# Mutations in a minibinder against Sigma-W factor

The target was Sigma-W factor from Gammaproteobacteria.

Target sequence: METDEELVRRALKGGNHHYGVLIQRYADYLFGLGMRLTAGNRELAEDISQQSFLKSYSYLKSFDSRKTYKYWLTGIAVNCFKDMIKKEQKYTDLEAGNEPSYVPQLEGNTGFFCLIKPLTEDEKILFTLKYIYDYQVSDLADFLDLKPGTVKSKISRALEKLK

Starting binder sequence: SKREKIIKELKKTIKLKKDFVEIYEEQIKALGGKDPPIEYILKRFIRFLIKQIKELEIELKKAEKQ

The two are predicted to dock like this:
């Protein structure tokens, strides 16, 4: 199995197949992250995932190999979520009556979706990345371009809301 | 011009999204039914891209007529 770094190098040489393998490897991760950040909004989660792959592809030459590809992709996804919320876009479910024969089992997170609904945009990001994905305060500060002290106080505020 | 810059960006974006439809289709074919959860996700990405491409093509025609 090729490493992410090997796949990136081959994709940069014009290997769309190799970038396709990165997509296959991270599609479920990005969709799950989007579902958690949007508190269960499937259409928005799909949009976040899609935008993240498009931006990752477009900026692949800028990938910082001192970080994992997953870390870098996660930062892109966080920014996509923030951009989406600023535009205040609402998606309607356009798939009414069109059921696929197989539906992924992502709904083990239903309690989590309800839990985070009252949180602000930044609080949703910080809480999700810290407690679901085990990112450290320094990573969170990097993702959001915040000082570590600000990250700690926002997490503390989010925890107060969840009481 | 501002108009020419908008047209160029729309064409670039449309091409990128069409290339991604092809990438997703090739990955679904490569999976060949062996990973239904991933194939389902990729099929939904394709549907989302096609909708976005149609919307962008409308915007491109509007910009080209100005």

All structures and all effects on binding were computed rather than measured.

## Trial 1: Gln27→Trp

Binder Gln27, in helix 1, lay against target Gly20 and hydrogen-bonded to target Gln24. Gln27→Trp was predicted to leave the binder holding the target far less tightly, and the starting design remained the current lead. The variant could not be placed reliably, perhaps because an indole was too bulky so close to the target helix.

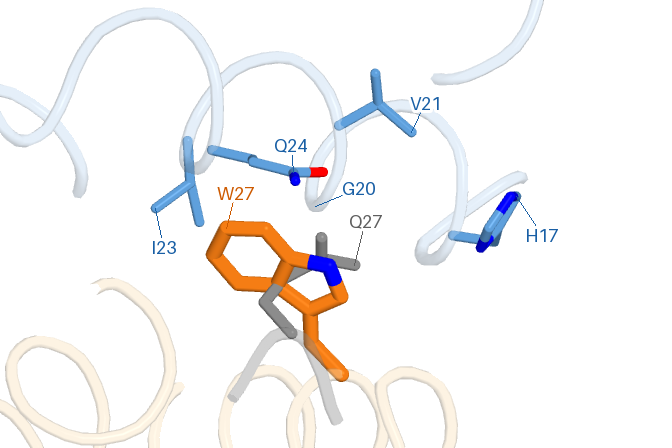
Binder Gln27→Trp near target Gly20 and Gln24, with the old side chain gray, the new one orange and target residues blue. Only one of the repeated predictions is pictured each time, with dashes for its possible hydrogen bonds; the text counts only contacts that most of the models share.

## Trial 2: Ile38→Thr/Leu49→Ala

In helix 2, binder Ile38 touched target Asp28, and binder Leu49 touched target Gln50. Here the pair raised predicted binding and entered the current lead. Both smaller residues only grazed the target, while binder Glu26 gained a hydrogen bond to target His17. Removing hydrophobic bulk beside polar residues may have helped, although neither mutation was tested alone.

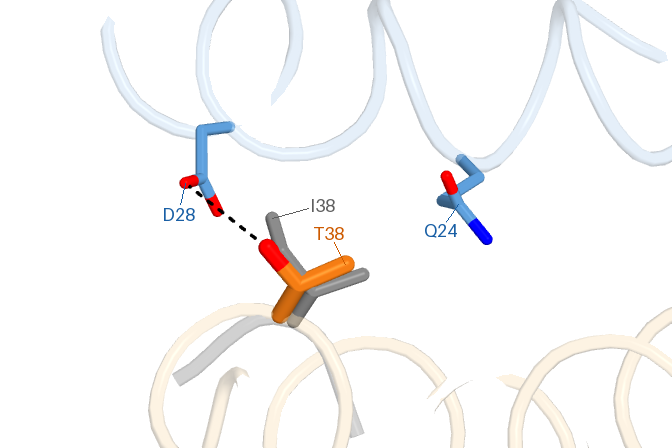
Binder Ile38→Thr near target Gln24 and Asp28.

## Trial 3: Leu16→Trp/Glu26→Asp/Gln27→Phe

Along helix 1, binder Leu16 contacted target Leu54 and Tyr57, binder Glu26 hydrogen-bonded to target His17, and binder Gln27 met target Gly20 and Gln24. The variant was predicted to be strongly affinity-lowering and was discarded. No dependable complex emerged. An aromatic ring at position 27 was again a plausible cause, but the other mutations may have contributed.

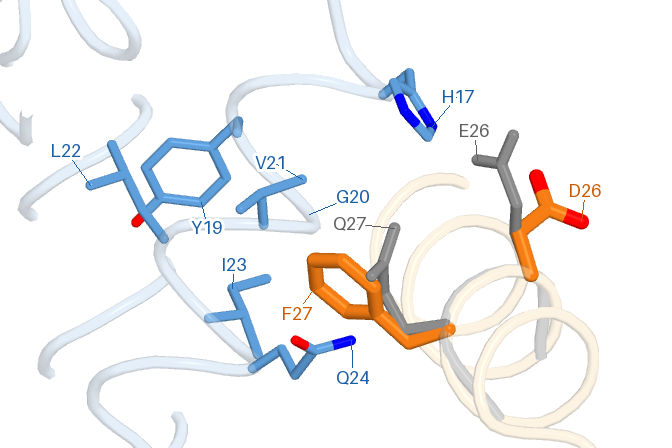
Binder Gln27→Phe and Glu26→Asp, overlaid on the earlier pose, near target His17, Gly20 and Gln24.

## Trial 4: Pro37→Leu

Binder Pro37, in helix 2, only brushed target Asp28. Relative to the current lead, Pro37→Leu seemed to leave modelled complex formation essentially unaffected, and it was not kept. The leucine reached target Pro104 and Gln105, and binder Ile-rich helix 2 gained a contact between its Phe48 and target Glu46. These additions brought no evident benefit.

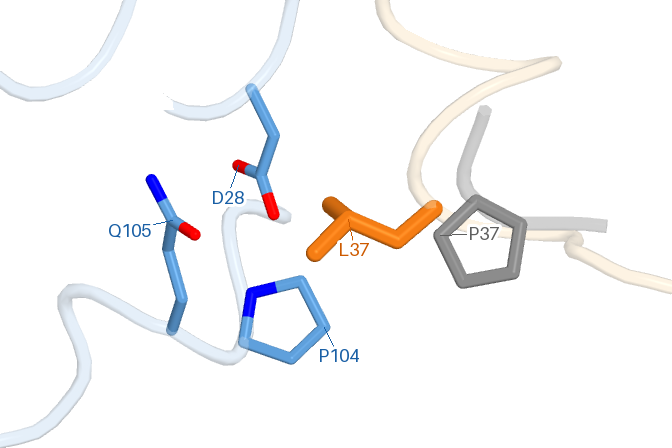
Binder Pro37→Leu near target Asp28, Pro104 and Gln105.

## Trial 5: Lys17→Thr/Glu25→Lys/Pro36→Lys

Binder Lys17, in helix 1, rested on target Leu54, whereas binder Glu25 (helix 1) and Pro36 (helix 2) had no lasting target contact. The predicted call was enhanced binding, and all three mutations were carried forward.

Binder Thr17 only skimmed the target, but binder Lys36, Tyr40, Gln27 and Phe45 gained contacts with target Tyr102, Pro104, Gln24 and Ala27, respectively. This broader footprint may have outweighed the loss of hydrogen bonds from binder Tyr24 and Phe45 to target Gln50. No single mutation could be credited.

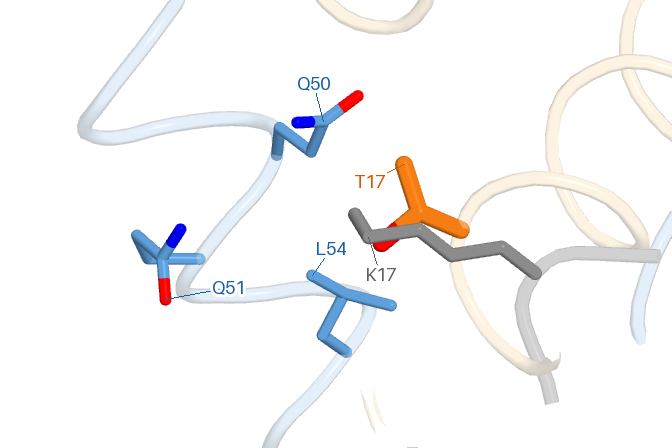
Binder Lys17→Thr near target Gln50, Gln51 and Leu54.

## Trial 6: Phe20→Leu/Glu39→Thr/Phe48→Ile

Binder Phe20, in helix 1, sat among target Tyr19, Ile23, Phe53, Leu54 and Tyr57. In helix 2, binder Glu39 had no steady partner, and binder Phe48 covered target Glu43, Glu46, Asp47 and Gln50. Together the mutations were predicted to leave the binder attached more tightly, and the variant became the current lead.

Binder Leu20 retained target Tyr19, Phe53 and Leu54, and binder Ile48 retained target Glu46, Asp47 and Gln50. Binder Asp19 gained a hydrogen bond to target Tyr57, while binder Gln27 lost its bond to target Gln24. Smaller aliphatic side chains possibly let the helices settle into a better fit.

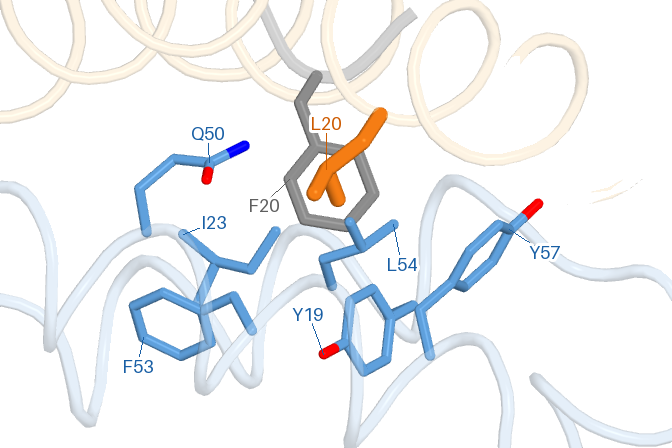
Binder Phe20→Leu near target Tyr19, Phe53, Leu54 and Tyr57.

## Trial 7: Phe45→Trp

Binder Phe45, in helix 2, lay against target Ser49, Gln50 and Phe53. Here Phe45→Trp lowered computed binding and was dropped. The tryptophan added target Ala27 and Glu46 but lost target Gln50, suggesting that the larger ring sat differently in a site better suited to phenylalanine.

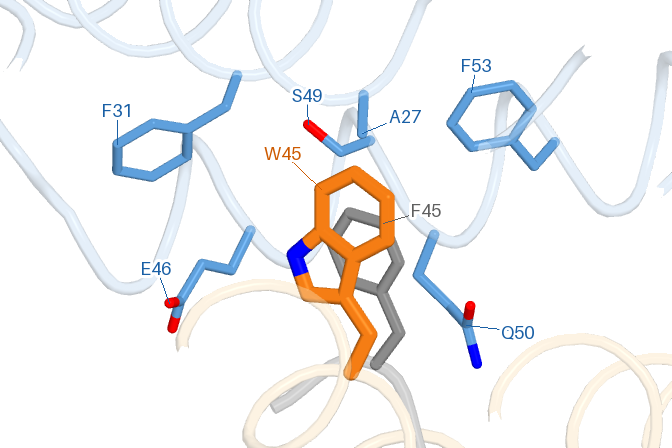
Binder Phe45→Trp near target Ala27, Ser49, Gln50 and Phe53.

## Trial 8: Leu20→Phe/Thr38→Ile/Ile48→Gln

Binder Leu20 contacted target Tyr19, Phe53 and Leu54, binder Thr38 grazed target Asp28, and binder Ile48 spanned target Glu46, Asp47 and Gln50. The prediction classed this variant as sharply affinity-lowering, so the current lead stood.

Binder Phe20 regained target Ile23 and Tyr57, but binder Asp19 lost its hydrogen bond to that tyrosine, and binder Gln48 held only target Glu46. Crowding at position 20 and poorer packing at position 48 could both have mattered.

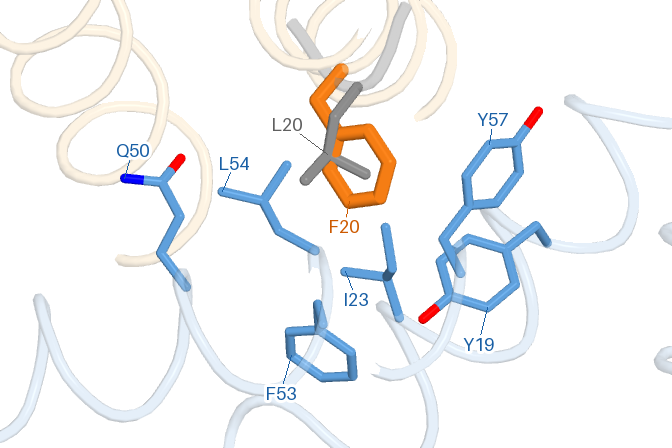
Binder Leu20→Phe near target Ile23, Phe53 and Tyr57.

## Trial 9: Glu26→Asp/Leu42→Glu/Phe45→Tyr

Binder Glu26 and Leu42 (helix 2) lightly touched target His17 and Ile23, respectively, and binder Phe45 met target Ser49, Gln50 and Phe53. Relative to the current lead, the combination seemed to strongly disfavor modelled complex formation and was rejected.

Binder Asp26 had no steady partner, binder Glu42 grazed target Gln24, and binder Tyr45 lost target Gln50. Binder Leu31 and Ile41 also lost their packing. Introducing a carboxylate and a hydroxyl near hydrophobic surface was probably costly.

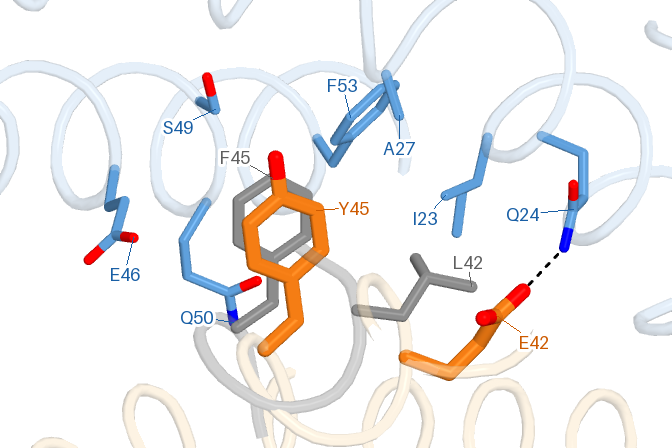
Binder Phe45→Tyr and Leu42→Glu near target Ile23, Gln24, Gln50 and Phe53.

## Trial 10: Tyr24→Leu

Binder Tyr24, in helix 1, bridged target Ile23 and Gln50. Tyr24→Leu was predicted to leave the binder far more weakly attached and was not adopted. No reliable binding arrangement was found. Leucine presumably lacked the reach and flat surface needed to span both target residues.

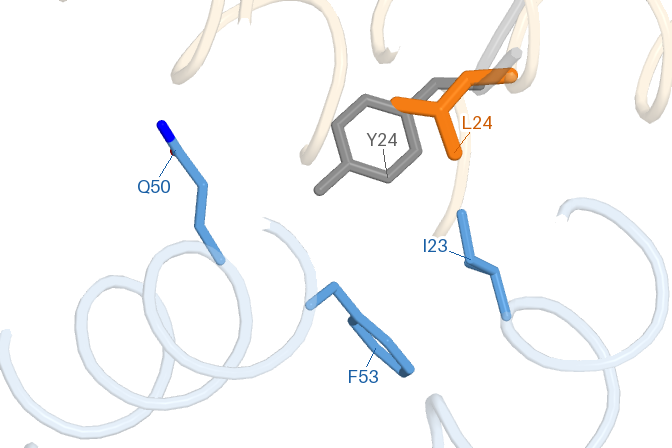
Binder Tyr24→Leu near target Ile23, Gln50 and Phe53.

## Trial 11: Ile41→Pro

Binder Ile41, in helix 2, leaned on target Phe31. Here Ile41→Pro lowered predicted binding, and isoleucine was retained. The proline made no persistent target contact and, lacking a backbone amide hydrogen, may also have disturbed the helix.

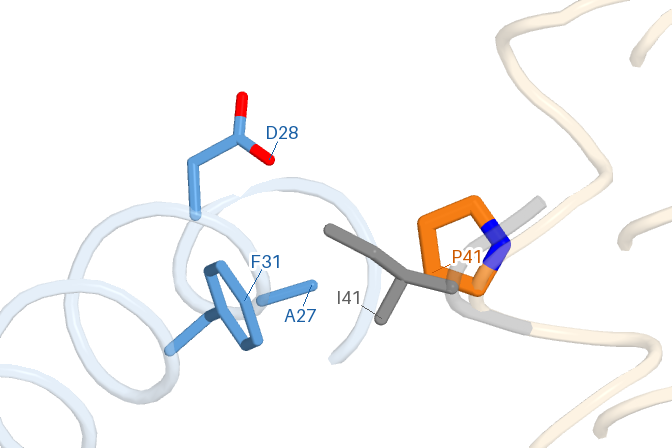
Binder Ile41→Pro near target Ala27, Asp28 and Phe31.

## Trial 12: Ala49→Glu

Binder Ala49 made only glancing contact with target Gln50. Ala49→Glu was computed to be severely affinity-lowering and was set aside. The variant's placement was too uncertain for contacts to explain this. A longer, charged side chain may have been hard to accommodate where a methyl group had fitted.

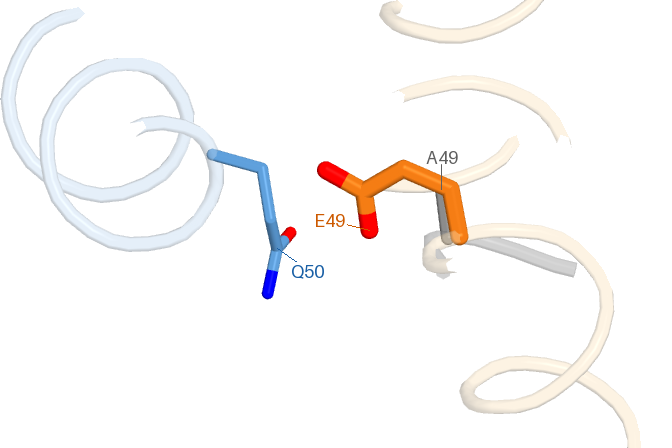
Binder Ala49→Glu near target Gln50.

## Trial 13: Leu20→Phe/Leu31→Ile

In helix 1, binder Leu20 touched target Tyr19, Phe53 and Leu54, and binder Leu31 touched target Gln24. Relative to the current lead, the pair was predicted to greatly disfavor complex formation and was discarded.

Binder Ile31 preserved the contact with target Gln24. Binder Phe20 again reached target Tyr57, and binder Asp19 again lost its hydrogen bond there. The recurrence pointed to phenylalanine, although a helix penalty from the β-branched isoleucine could not be excluded.

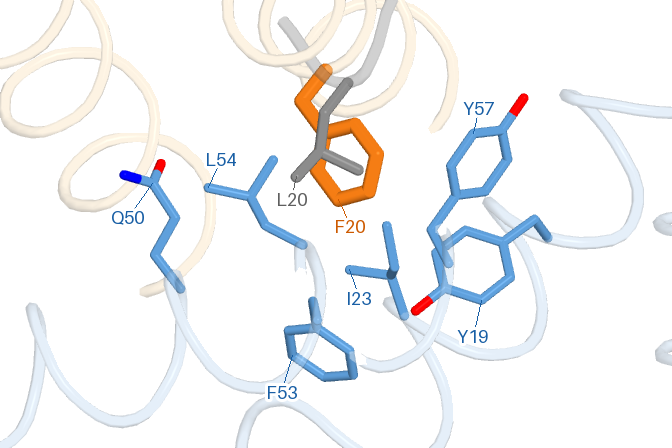
Binder Leu20→Phe near target Tyr19, Leu54 and Tyr57.

## Trial 14: Tyr24→Ile/Pro37→Trp/Tyr40→Phe

Binder Tyr24 contacted target Ile23 and Gln50. In helix 2, binder Pro37 brushed target Tyr102, and binder Tyr40 brushed target Arg42, Glu46 and Tyr102. The predicted call was greatly reduced binding, leaving the current lead unchanged.

Binder Trp37 hydrogen-bonded to target Asp28 and met target Phe31, Val103 and Gln105, while binder Phe40 grazed target Arg42. Binder Ile24 kept only target Ile23. In line with trial 10, losing that tyrosine probably outweighed the new contacts.

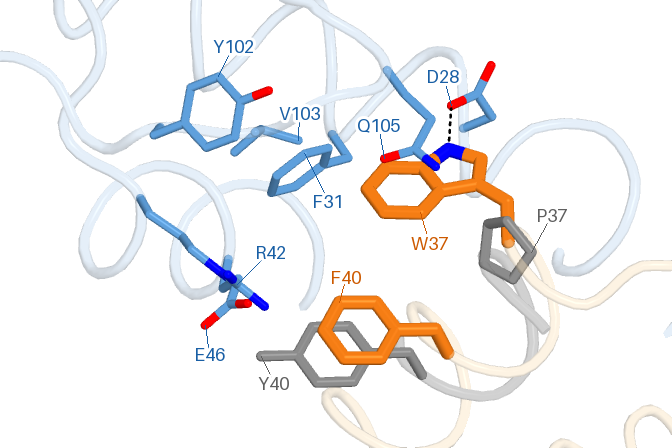
Binder Pro37→Trp and Tyr40→Phe near target Asp28, Phe31, Arg42 and Tyr102.

## Trial 15: Leu20→Ile

Binder Leu20 occupied the patch formed by target Tyr19, Phe53 and Leu54. Leu20→Ile was predicted to leave the binder holding about as tightly, and leucine stayed. The isoleucine exchanged target Tyr19 for target Ile23 and kept the other two, suggesting that either aliphatic shape fitted.

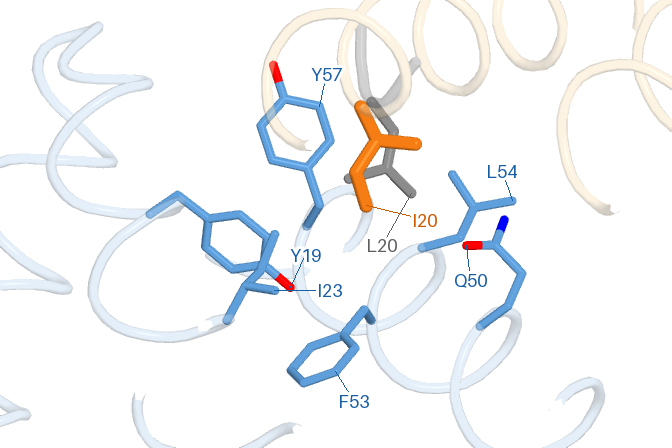
Binder Leu20→Ile near target Tyr19, Ile23, Phe53 and Leu54.

## Trial 16: Ile41→Leu

Binder Ile41 had target Phe31 as its only steady partner. Here Ile41→Leu raised predicted binding and joined the current lead. The leucine contacted both target Phe31 and Ala27. Moving the branch point away from the backbone probably improved the fit, and leucine's greater helix propensity may also have helped.

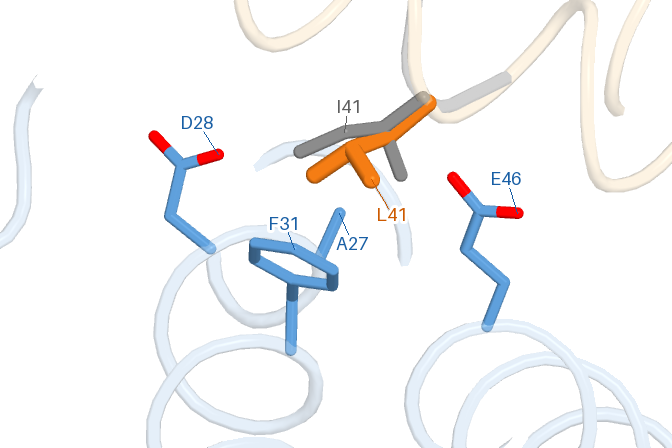
Binder Ile41→Leu near target Ala27 and Phe31.

## Trial 17: Gln27→Leu

Binder Gln27 now rested only on target Gly20. Gln27→Leu was predicted to be roughly affinity-preserving and was not carried forward. The leucine touched target Gly20, Ile23 and Gln24, but binder Asp19 lost its hydrogen bond to target Tyr57, so gain and loss may have cancelled.

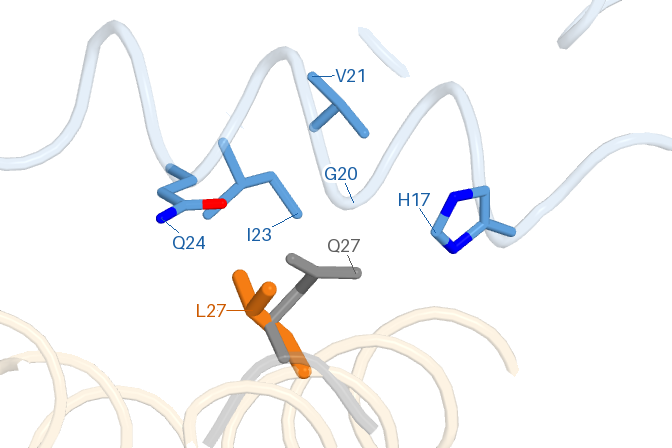
Binder Gln27→Leu near target Gly20, Ile23 and Gln24.

## Trial 18: Thr17→Tyr/Tyr24→Lys/Phe45→Met

Binder Thr17 skimmed target Gln50 and Leu54, binder Tyr24 bridged target Ile23 and Gln50, and binder Phe45 met target Glu46, Ser49, Gln50 and Phe53. Relative to the current lead, these mutations seemed to heavily disfavor modelled complex formation and were rejected. No trustworthy placement resulted, plausibly because two central aromatic rings were removed and a charge was introduced beside hydrophobic surface.

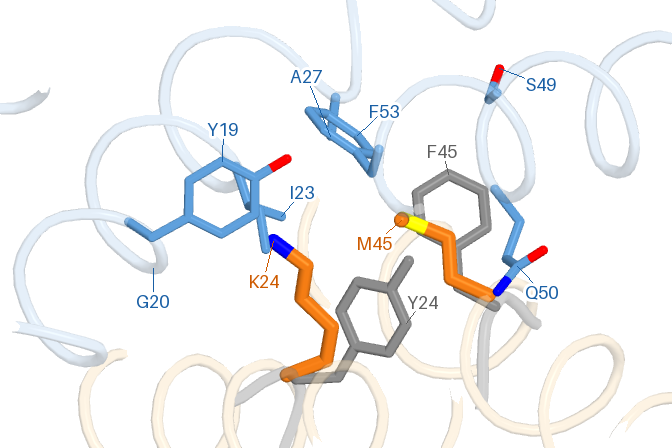
Binder Phe45→Met and Tyr24→Lys, overlaid on the earlier pose, near target Ile23, Gln50 and Phe53.

## Trial 19: Leu20→Ile/Ile23→Lys/Ile48→Asn

Binder Leu20 touched target Tyr19, Phe53 and Leu54, binder Ile23 (helix 1) touched target Asn16 and Tyr57, and binder Ile48 touched target Glu46, Asp47 and Gln50. The predicted call was much weaker binding, and the variant was dropped.

The binder moved to another site, with its Ile20 against target Leu159, Leu162 and Lys163. Its Lys23 and Asn48 hydrogen-bonded to the backbones of target Leu162 and Tyr131, respectively. Because Leu20→Ile alone had been tolerated, the two polar substitutions were the likelier cause.

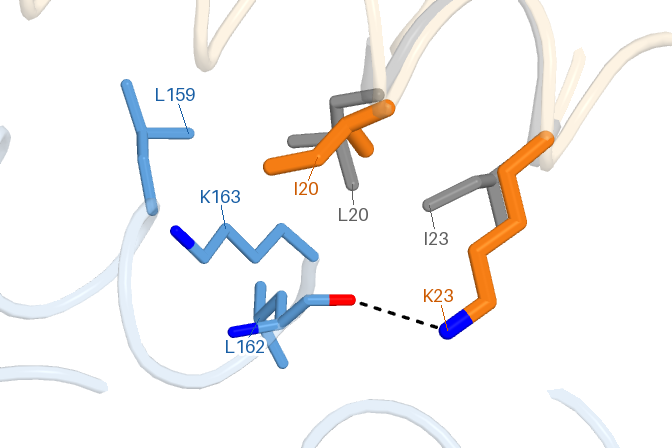
Binder Leu20→Ile and Ile23→Lys near target Leu159, Leu162 and Lys163, with the old binder overlaid on the new pose.

## Final design

The best design came from trial 16 and carried Lys17→Thr/Phe20→Leu/Glu25→Lys/Pro36→Lys/Ile38→Thr/Glu39→Thr/Ile41→Leu/Phe48→Ile/Leu49→Ala. It was predicted to bind far better than the starting design, with a confidently modelled interface.

Final binder sequence: SKREKIIKELKKTIKLTKDLVEIYKEQIKALGGKDKPTTYLLKRFIRIAIKQIKELEIELKKAEKQ

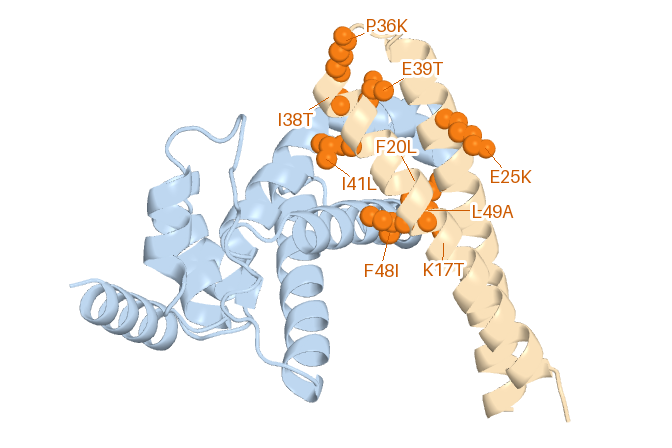
The final complex, with the target pale blue, the binder pale orange and side chains that differ from the start as orange spheres.

## What the predictions favored

On binder helix 1, the predictions favored a medium aliphatic residue at position 20, against target Phe53 and Leu54, and tyrosine at position 24, across target Ile23 and Gln50. Binder Leu16, Asp19 and Ile23 surrounded target Tyr57, with the aspartate supplying a hydrogen bond. Binder position 27 accepted glutamine or leucine over target Gly20, and binder Leu31 covered target Gln24.

On binder helix 2, they favored leucine at position 41, against target Ala27 and Phe31, and phenylalanine at position 45, against target Ser49, Gln50 and Phe53. Isoleucine at position 48 and alanine at position 49 were also favored, although both arrived with other mutations. Binder Arg44, never varied, formed a salt bridge with target Glu46.

The predictions argued against replacing binder Tyr24 or Phe45, and against aromatic bulk at position 27, proline at 41 and glutamate at 49. Combined mutations also cast doubt on phenylalanine at 20 and polar residues at 23, 42 and 48. Well-fitted central side chains appeared to matter more than additional contacts at the edge.